# Tuning a nanobody against a heme NO-binding protein

The target is the heme NO-binding domain-containing protein from Saccharophagus degradans.

Target sequence: MKGAVFVTLKTMIEESHGPTAWAALVDKVAPECEGVYDANENYPDADAIAYIGAVAELLNSSASAVTEIFGRYLFDALNSMSPQYAAASPTLFGFLQSIEPLIHREIRNSNKSSSLPVIVVKVTDEQHLLMRYNSPRKLCFLAEGLIRGAAKHYGETVELSHDKCLHRGDICCELNVIKLAT

Starting nanobody, numbered sequentially along the chain: QVQLQESGGGLVQAGSSLRLACAATGSIFSRQTVGWYRQAPGKQRGMVAIINHNGFTLYADSVKGRFTISRDNAKNTVYLQMNSLKPEDTATYYCHALLILRIGGYYEMTTYWGQGTQVTVSS

In silico complex, binder last:
Amino acid sequence: MKGAVFVTLKTMIEESHGPTAWAALVDKVAPECEGVYDANENYPDADAIAYIGAVAELLNSSASAVTEIFGRYLFDALNSMSPQYAAASPTLFGFLQSIEPLIHREIRNSNKSSSLPVIVVKVTDEQHLLMRYNSPRKLCFLAEGLIRGAAKHYGETVELSHDKCLHRGDICCELNVIKLAT
Amino acid sequence: QVQLQESGGGLVQAGSSLRLACAATGSIFSRQTVGWYRQAPGKQRGMVAIINHNGFTLYADSVKGRFTISRDNAKNTVYLQMNSLKPEDTATYYCHALLILRIGGYYEMTTYWGQGTQVTVSS
Repeated sequence: MKGAVFVTLKTMIEESHGPTAWAALVDKVAPECEGVYDANENYPDADAIAYIGAVAELLNSSASAVTEIFGRYLFDALNSMSPQYAAASPTLFGFLQSIEPLIHREIRNSNKSSSLPVIVVKVTDEQHLLMRYNSPRKLCFLAEGLIRGAAKHYGETVELSHDKCLHRGDICCELNVIKLAT
Repeated sequence: QVQLQESGGGLVQAGSSLRLACAATGSIFSRQTVGWYRQAPGKQRGMVAIINHNGFTLYADSVKGRFTISRDNAKNTVYLQMNSLKPEDTATYYCHALLILRIGGYYEMTTYWGQGTQVTVSS
């Protein structure tokens, strides 16, 4: 997991509850790095899972709700760092297709022993996009949050459905992105 | 739609105890994370303690072992028991509630603040 994910989570908690709350969450999770994250380094996926669980308790909510909110923060952070991808694409589907090679590279690097397709982003018609991916992290709700953050950026309303999910024991995650008419 | 009302502040000597209460009104108290925050003059508002409906708690390091947060769901009230008070605990104490709602098809964090209650600890 890239350190930028943890830096973004810190930002979310500090904005909602202040830096003292973040320090207390770090103490509760007790990560090996002691809560010191470099955006460009890699850290255990288990740390991300532990933080999401602790934040879900703090916010009195589900892990899926927390990861959706967090995914929007993460989209904003990534777009601030690399605005060229969203700026070059006038639509949500165009954006998702443009970042497919980057997502493919990141998943392949984290699952070097797998020969399975890493990610497929396919526009099936003007209102439908299919995203299929094999993520060993089982963090498919984070993908939903990122897509909803991107949709909000474009002013587009979407519906998301998981036809298959590794969290439910399926072989891969299949996420349908359905553009809703205004 | 959520209203928070603090009580229990006052002027006390160092080493004394106080109990703050935050009464919540509204239909969704059981889904809220409620906390106590404090702000001294010239300082930023900071977290003191937080509790969710299941009894999950967080404390600032400066109050661990001295302060205890608790909730009474039957009374829609969150308490802060403050023991061994120090002059540095002097601040306005605010009740804060956080709720996740689904707004416009998205989950959003929604916050509510009380009016504050003054705690003054003389040396």

All structures and binding effects here are model predictions, so experiments might show something different.

## CDR2 and the helix around target Leu58

The first step combines N52E and F56V, and predicted affinity falls sharply. In the starting design, our first baseline, the binder's Asn52 hydrogen-bonds to the backbone of target Glu57, while its Phe56 lies against target Lys28, Glu57 and Leu58. The variant cannot be placed reliably, so explanations are inferences from those old contacts. Glutamate cannot donate that hydrogen bond and brings negative charge near Glu57, while valine covers much less surface than an aromatic ring.

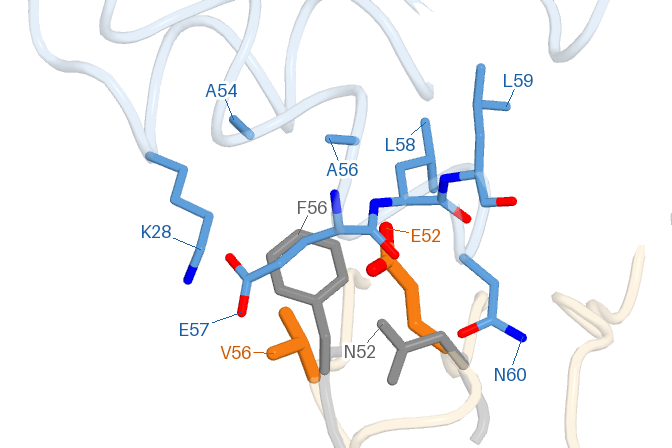
N52E and F56V overlaid on the baseline pose near target Lys28, Glu57 and Leu58, with old side chains gray, new ones orange and target residues blue. Here and below, any dashes link polar atoms that lie close in one sampled model; only those that persist from model to model count as bonds in the text.

Next come L58E and Y59W, which are predicted to be strongly deleterious. The binder's Leu58 normally rests on a nonpolar patch formed by the target's Ala24, Leu25 and its own Leu58. Binder Tyr59 only grazes target Ala24. No dependable complex emerges, and the likelier culprit is the charge placed on that greasy patch, although the bulky tryptophan may contribute.

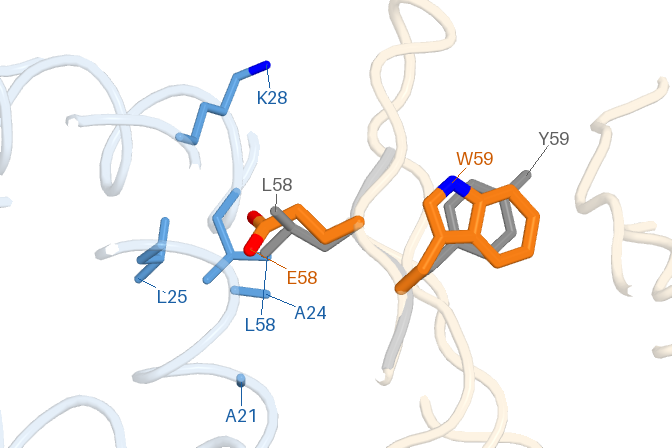
L58E and Y59W overlaid on the baseline pose, beside target Ala24, Leu25 and Leu58.

With T33E and F56G, the modelled interaction gets much weaker. Binder Thr33, in CDR1, touches target Leu58 and hydrogen-bonds to its backbone. Glutamate lacks the hydroxyl for that job, and glycine at 56 removes the ring altogether while making CDR2 more flexible. Either could explain why the model finds no convincing way to dock this variant.

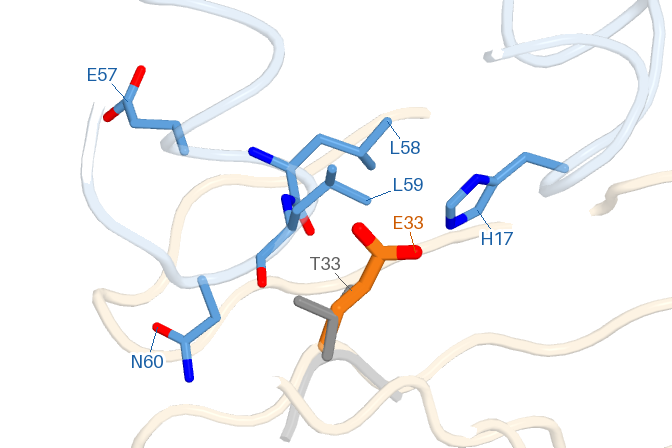
T33E overlaid on the baseline pose, near target Leu58, Leu59 and Asn60.

## Around target Leu59 and Asn60

The pair H53R and L98V comes out ahead in the prediction. Binder His53 leaned on target Asn60 and hydrogen-bonded to it; Arg53 stays against that residue, now with a backbone hydrogen bond. In CDR3, Val98 meets the same target residues as the leucine did, His17 and Leu59.

Nearby, binder Thr33 and Asn52 gain hydrogen bonds to target Asn60, and Thr33 also reaches target Leu59. The binder may be settling closer to the end of this helix, though neither mutation can take the credit alone. Both enter the baseline.

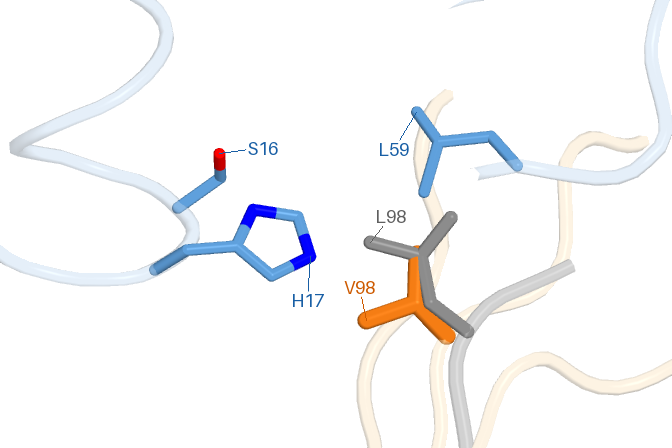
L98V beside target Ser16, His17 and Leu59.

Predicted affinity rises again with T33S and N52S. Binder Ser33 keeps the hydrogen bond to the backbone of target Leu58, and Ser52 keeps the one to the backbone of target Glu57. Both positions give up their bonds to target Asn60, and position 33 loses its nonpolar contacts. In exchange, Ser52 nestles against target Leu58 and binder Thr57 gains a backbone hydrogen bond with target Lys28.

Small hydroxyl side chains seem sufficient to hold the target's backbone, and they may let CDR2 sit more snugly. Both serines are carried forward.

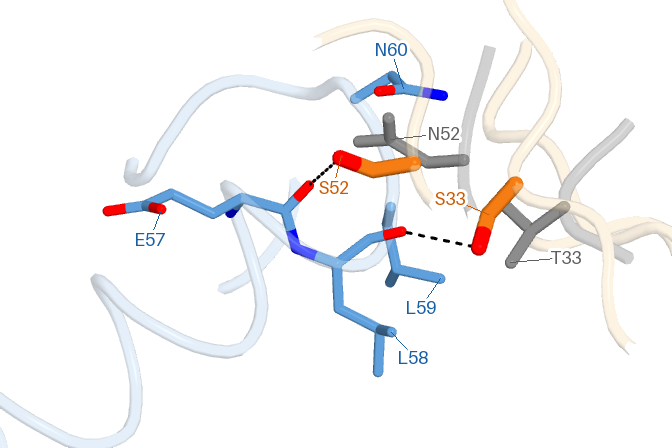
T33S and N52S next to target Glu57, Leu58, Leu59 and Asn60.

## The nonpolar contacts of CDR2 and CDR3

The following step makes F56Y and M109E, a combination that underperforms badly in silico and yields no trustworthy pose. Tyrosine adds only a hydroxyl to the ring that covers target Lys28, Glu57 and Leu58. Binder Met109, however, lies against target Ser16, Leu59 and Ile69, a largely nonpolar spot where a carboxylate would be costly to bury. That makes glutamate the stronger suspect, without clearing tyrosine.

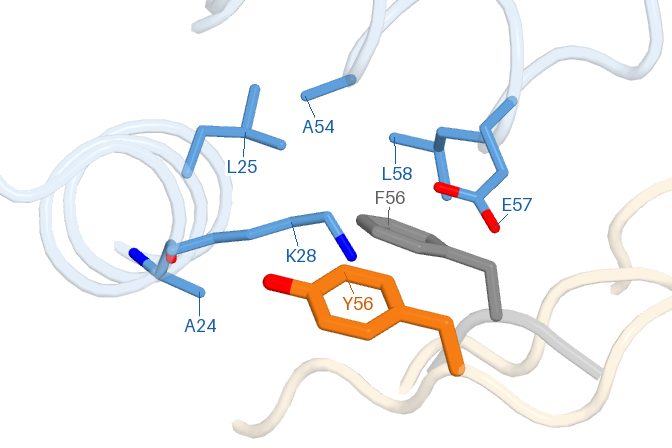
F56Y among target Lys28, Glu57 and Leu58.

S52I with L58P comes out behind in the prediction. Binder Ile52 touches target Glu57 and Leu58 but cannot make serine's hydrogen bond. Pro58 merely brushes target Ala24, where leucine reached Ala24, Lys28 and Leu58.

The losses spread: binder Ile50 leaves target His17, Phe56 leaves target Glu57, and Arg53 loses its bond to target Asn60. Binder Arg102 also ends up near the like-charged target Arg148. Together these changes suggest that the whole binder has shifted.

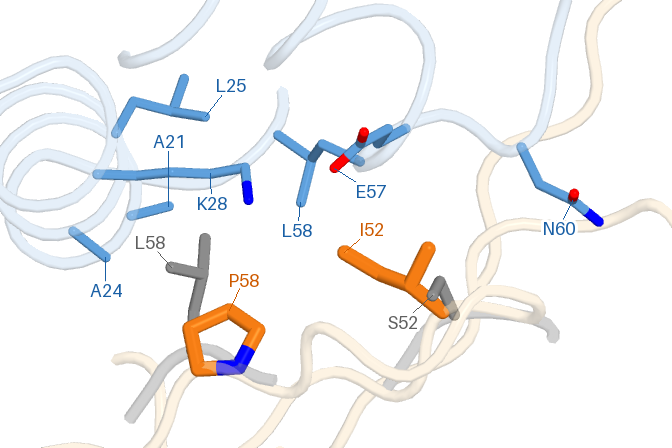
S52I and L58P with target Ala24, Lys28, Glu57 and Leu58.

At the same positions, S52K and L58F make predicted affinity fall steeply, and the binder's placement becomes uncertain. Lysine might look like a partner for target Glu57, but binder Ser52 was bonding to that residue's backbone, where a long side chain may not fit. Phenylalanine keeps position 58 nonpolar, yet it is wider and more rigid than leucine. Crowding at either site is plausible.

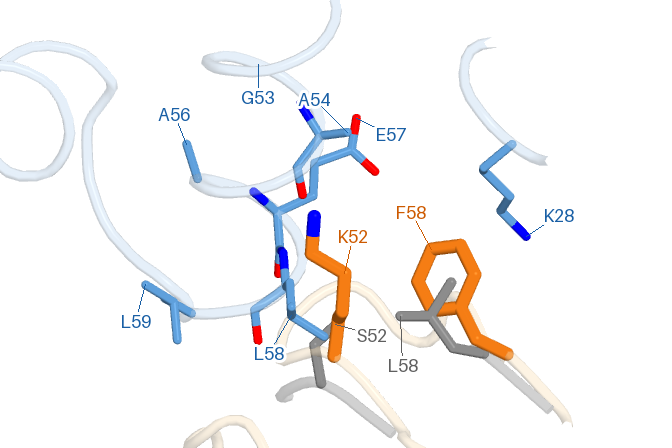
S52K and L58F overlaid on the baseline pose, near target Lys28, Glu57 and Leu58.

S33R together with Y106N is predicted to be highly deleterious. Binder Tyr106 has only glancing contact with target Glu68, Arg72 and Arg148, so it appears to have little to lose. Binder Ser33 holds the backbone of target Leu58 at close range, and arginine probably needs much more room. With no reliable structure for the variant, that remains an inference.

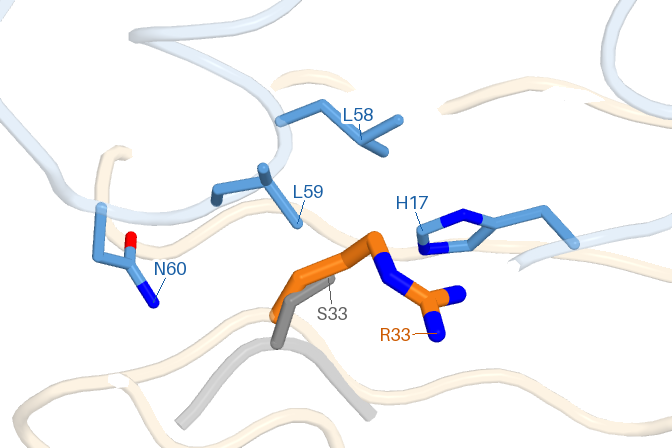
S33R overlaid on the baseline pose, beside target His17, Leu58, Leu59 and Asn60.

When I100V and Y107K go in, the modelled interaction weakens greatly and no credible pose remains. In the baseline, binder Ile100 rests on target Leu59 and Ile69. Binder Tyr107 lies along target Ala65, Glu68 and Ile69, with backbone hydrogen bonds to Glu68 and Arg72. Valine is a modest trim, whereas lysine replaces a broad ring with a flexible, charged chain. Any attraction to target Glu68 apparently fails to compensate.

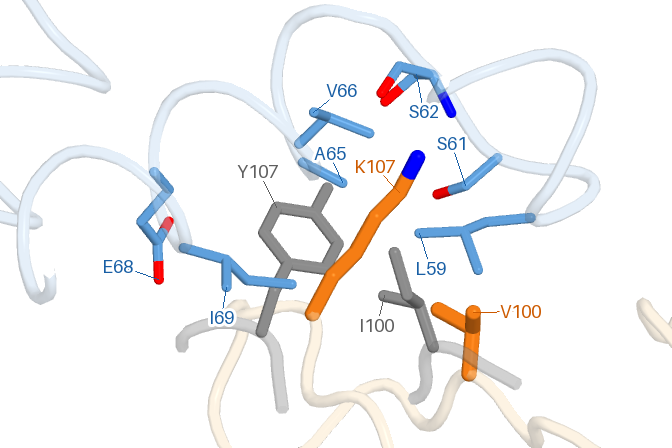
I100V and Y107K overlaid on the baseline pose, facing target Leu59, Ala65, Glu68 and Ile69.

V98L plus R102K is predicted to be neutral, and the baseline stays. Restoring leucine at binder position 98 preserves the contacts with target His17 and Leu59. Binder Arg102 only skimmed target Glu68, and lysine finds no lasting partner. Binder Ser52 loses its hydrogen bond to target Glu57 without an evident net cost, so that bond alone may not be decisive. Position 98 seems to accept either aliphatic residue.

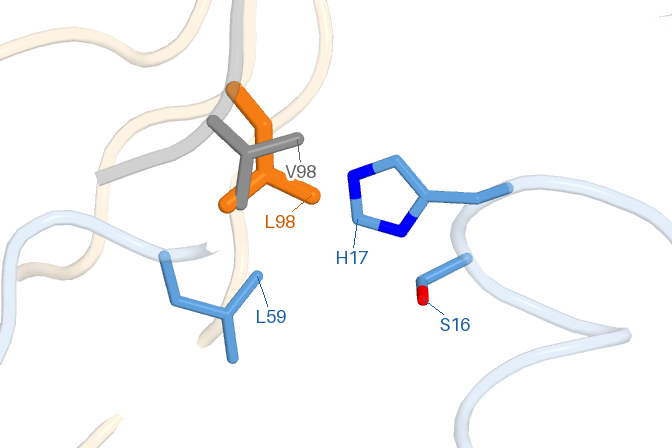
V98L beside target Ser16, His17 and Leu59.

## CDR2 near target Lys28 and Glu57

S52Q and T57V underperform by a wide margin in silico, leaving the docking unresolved. Glutamine can donate a hydrogen bond, but it is longer than the serine or asparagine that binder position 52 has accommodated, which again points to limited space. Binder Thr57 makes a backbone hydrogen bond with target Lys28. Valine could in principle keep that bond, though losing the hydroxyl might alter the local shape.

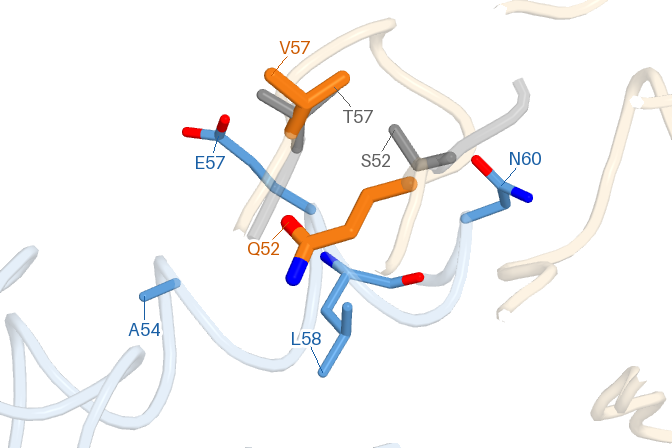
S52Q and T57V overlaid on the baseline pose, near target Glu57, Leu58 and Asn60.

Predicted affinity falls with T57K and L58I. Binder Lys57 makes no persistent contact, and the hydrogen bond with target Lys28 disappears, perhaps because the lysines repel each other. Binder Ile58 still meets target Ala24 and Leu58 but trades Lys28 for Ala21. Binder Arg102 again approaches target Arg148, another possible cost.

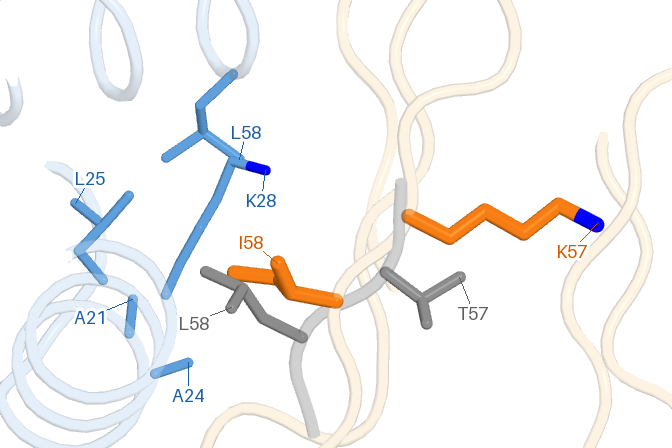
T57K and L58I by target Ala21, Ala24, Lys28 and Leu58.

## The rim near target Asn60 and Arg148

The step with R53Q and Y106R outperforms the baseline in silico. Binder Gln53 remains against target Asn60 but drops the backbone hydrogen bond. Binder Arg106 lies against target Arg148, which the tyrosine only grazed. Arginines can stack their flat ends despite sharing a charge, and glutamine offsets the added charge overall, but these contacts do not clearly explain the gain. Both mutations join the baseline.

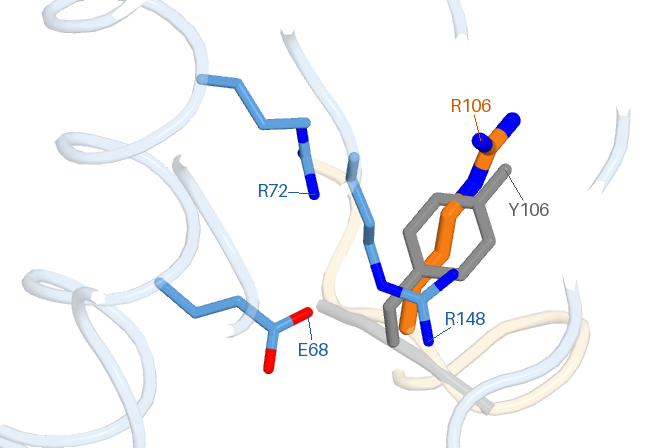
Y106R near target Glu68, Arg72 and Arg148.

## The aliphatic side chains and their neighbors

L58I, now paired with I100V, leaves predicted affinity about where it was, so neither is adopted. Binder Ile58 keeps target Ala24, Lys28 and Leu58, swapping Leu25 for Ala21. Binder Val100 retains target Leu59 and Ser61 but no longer reaches Ile69. Both conservative mutations appear tolerable. That shifts suspicion toward T57K and Y107K, their partners in earlier steps, although the baseline has changed since then.

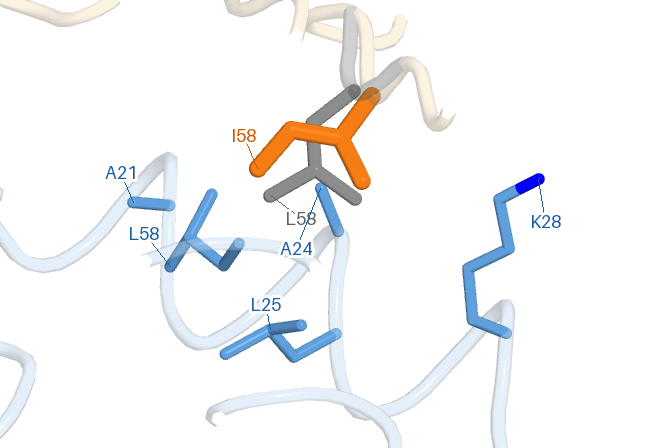
L58I against target Ala21, Ala24, Leu25, Lys28 and Leu58.

T57S and M109L are predicted to be deleterious. Binder Ser57 preserves the backbone hydrogen bond with target Lys28. Binder Leu109 still touches target Leu59 and Ile69 but loses Ser16. Methionine's longer, unbranched chain may fill this site better, though an effect of serine on the shape of CDR2 cannot be excluded.

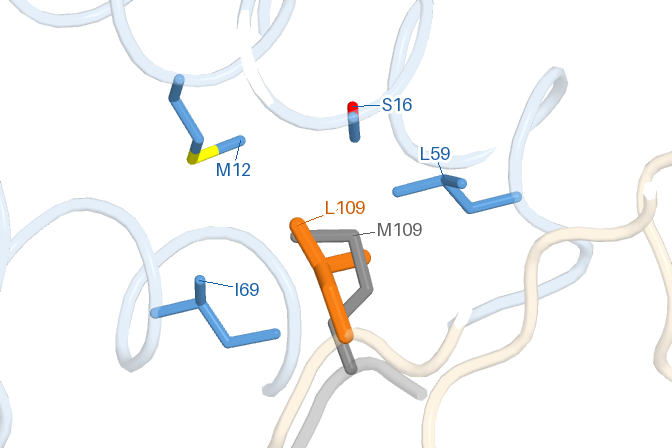
M109L among target Met12, Ser16, Leu59 and Ile69.

With N54Y and L58V, the design comes out far behind in the prediction, and the model cannot settle on a pose. Binder Asn54 has only a faint contact with target Asn60, but asparagine often supports tight turns, and tyrosine could distort this one. Valine at binder position 58 may be too short to cover target Ala24, Leu25, Lys28 and Leu58, even though isoleucine was tolerated.

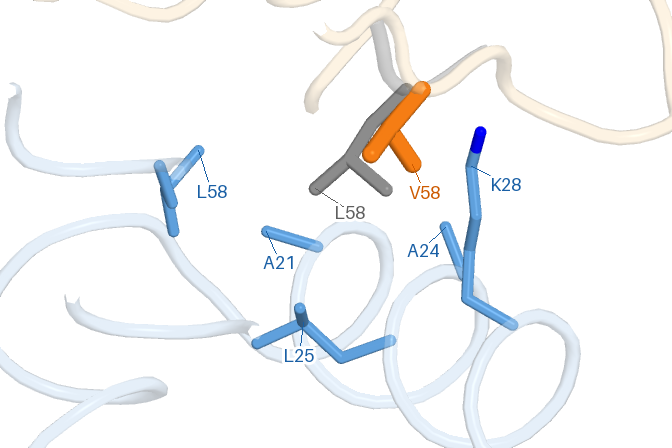
L58V overlaid on the baseline pose, near target Ala24, Leu25, Lys28 and Leu58.

## What this target wants

The best design carries T33S, N52S, H53Q, L98V and Y106R. It comes out far ahead of the start in the prediction, with moderate confidence in its modelled interface.

Final sequence: QVQLQESGGGLVQAGSSLRLACAATGSIFSRQSVGWYRQAPGKQRGMVAIISQNGFTLYADSVKGRFTISRDNAKNTVYLQMNSLKPEDTATYYCHAVLILRIGGRYEMTTYWGQGTQVTVSS

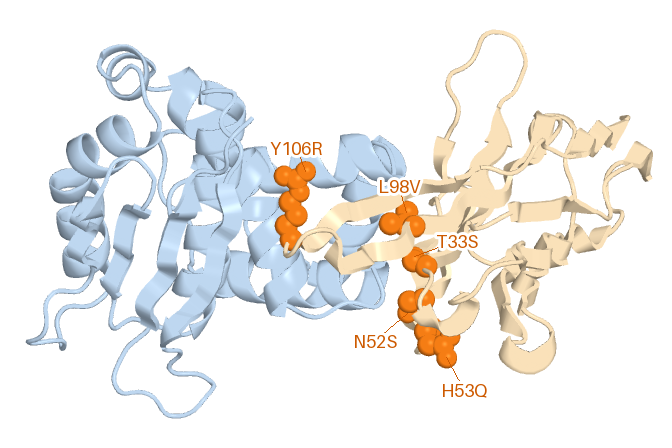
The final complex, with the target pale blue, the binder pale orange and side chains that differ from the start shown as orange spheres.

The predictions favor nonpolar coverage of the target's Leu58, Leu59 and Ile69. On the CDR2 side, that means phenylalanine at binder position 56 and leucine, or perhaps isoleucine, at 58. In CDR3, it means valine or leucine at 98, isoleucine or valine at 100, tyrosine at 107 and methionine at 109. Framework residues Tyr37 and Met47 extend the interface over target His17, Thr20 and Ala21, and binder Glu108 forms a salt bridge with target Arg72, but none of these was varied.

Where the binder meets the backbone of target Glu57 and Leu58, the predictions favor small hydrogen-bond donors, with serines at 33 and 52 doing best. Threonine is worth keeping at binder position 57, beside target Lys28. The rim looks more permissive, with glutamine at 53 and arginine at 106 favored as a pair.

The predictions argue against long or bulky side chains at binder positions 33 and 52, charges at 57, 58, 107 or 109, and shrinking the side chains at 56 or 58. Because every step changed two residues, these preferences are firmest where several different pairings agree.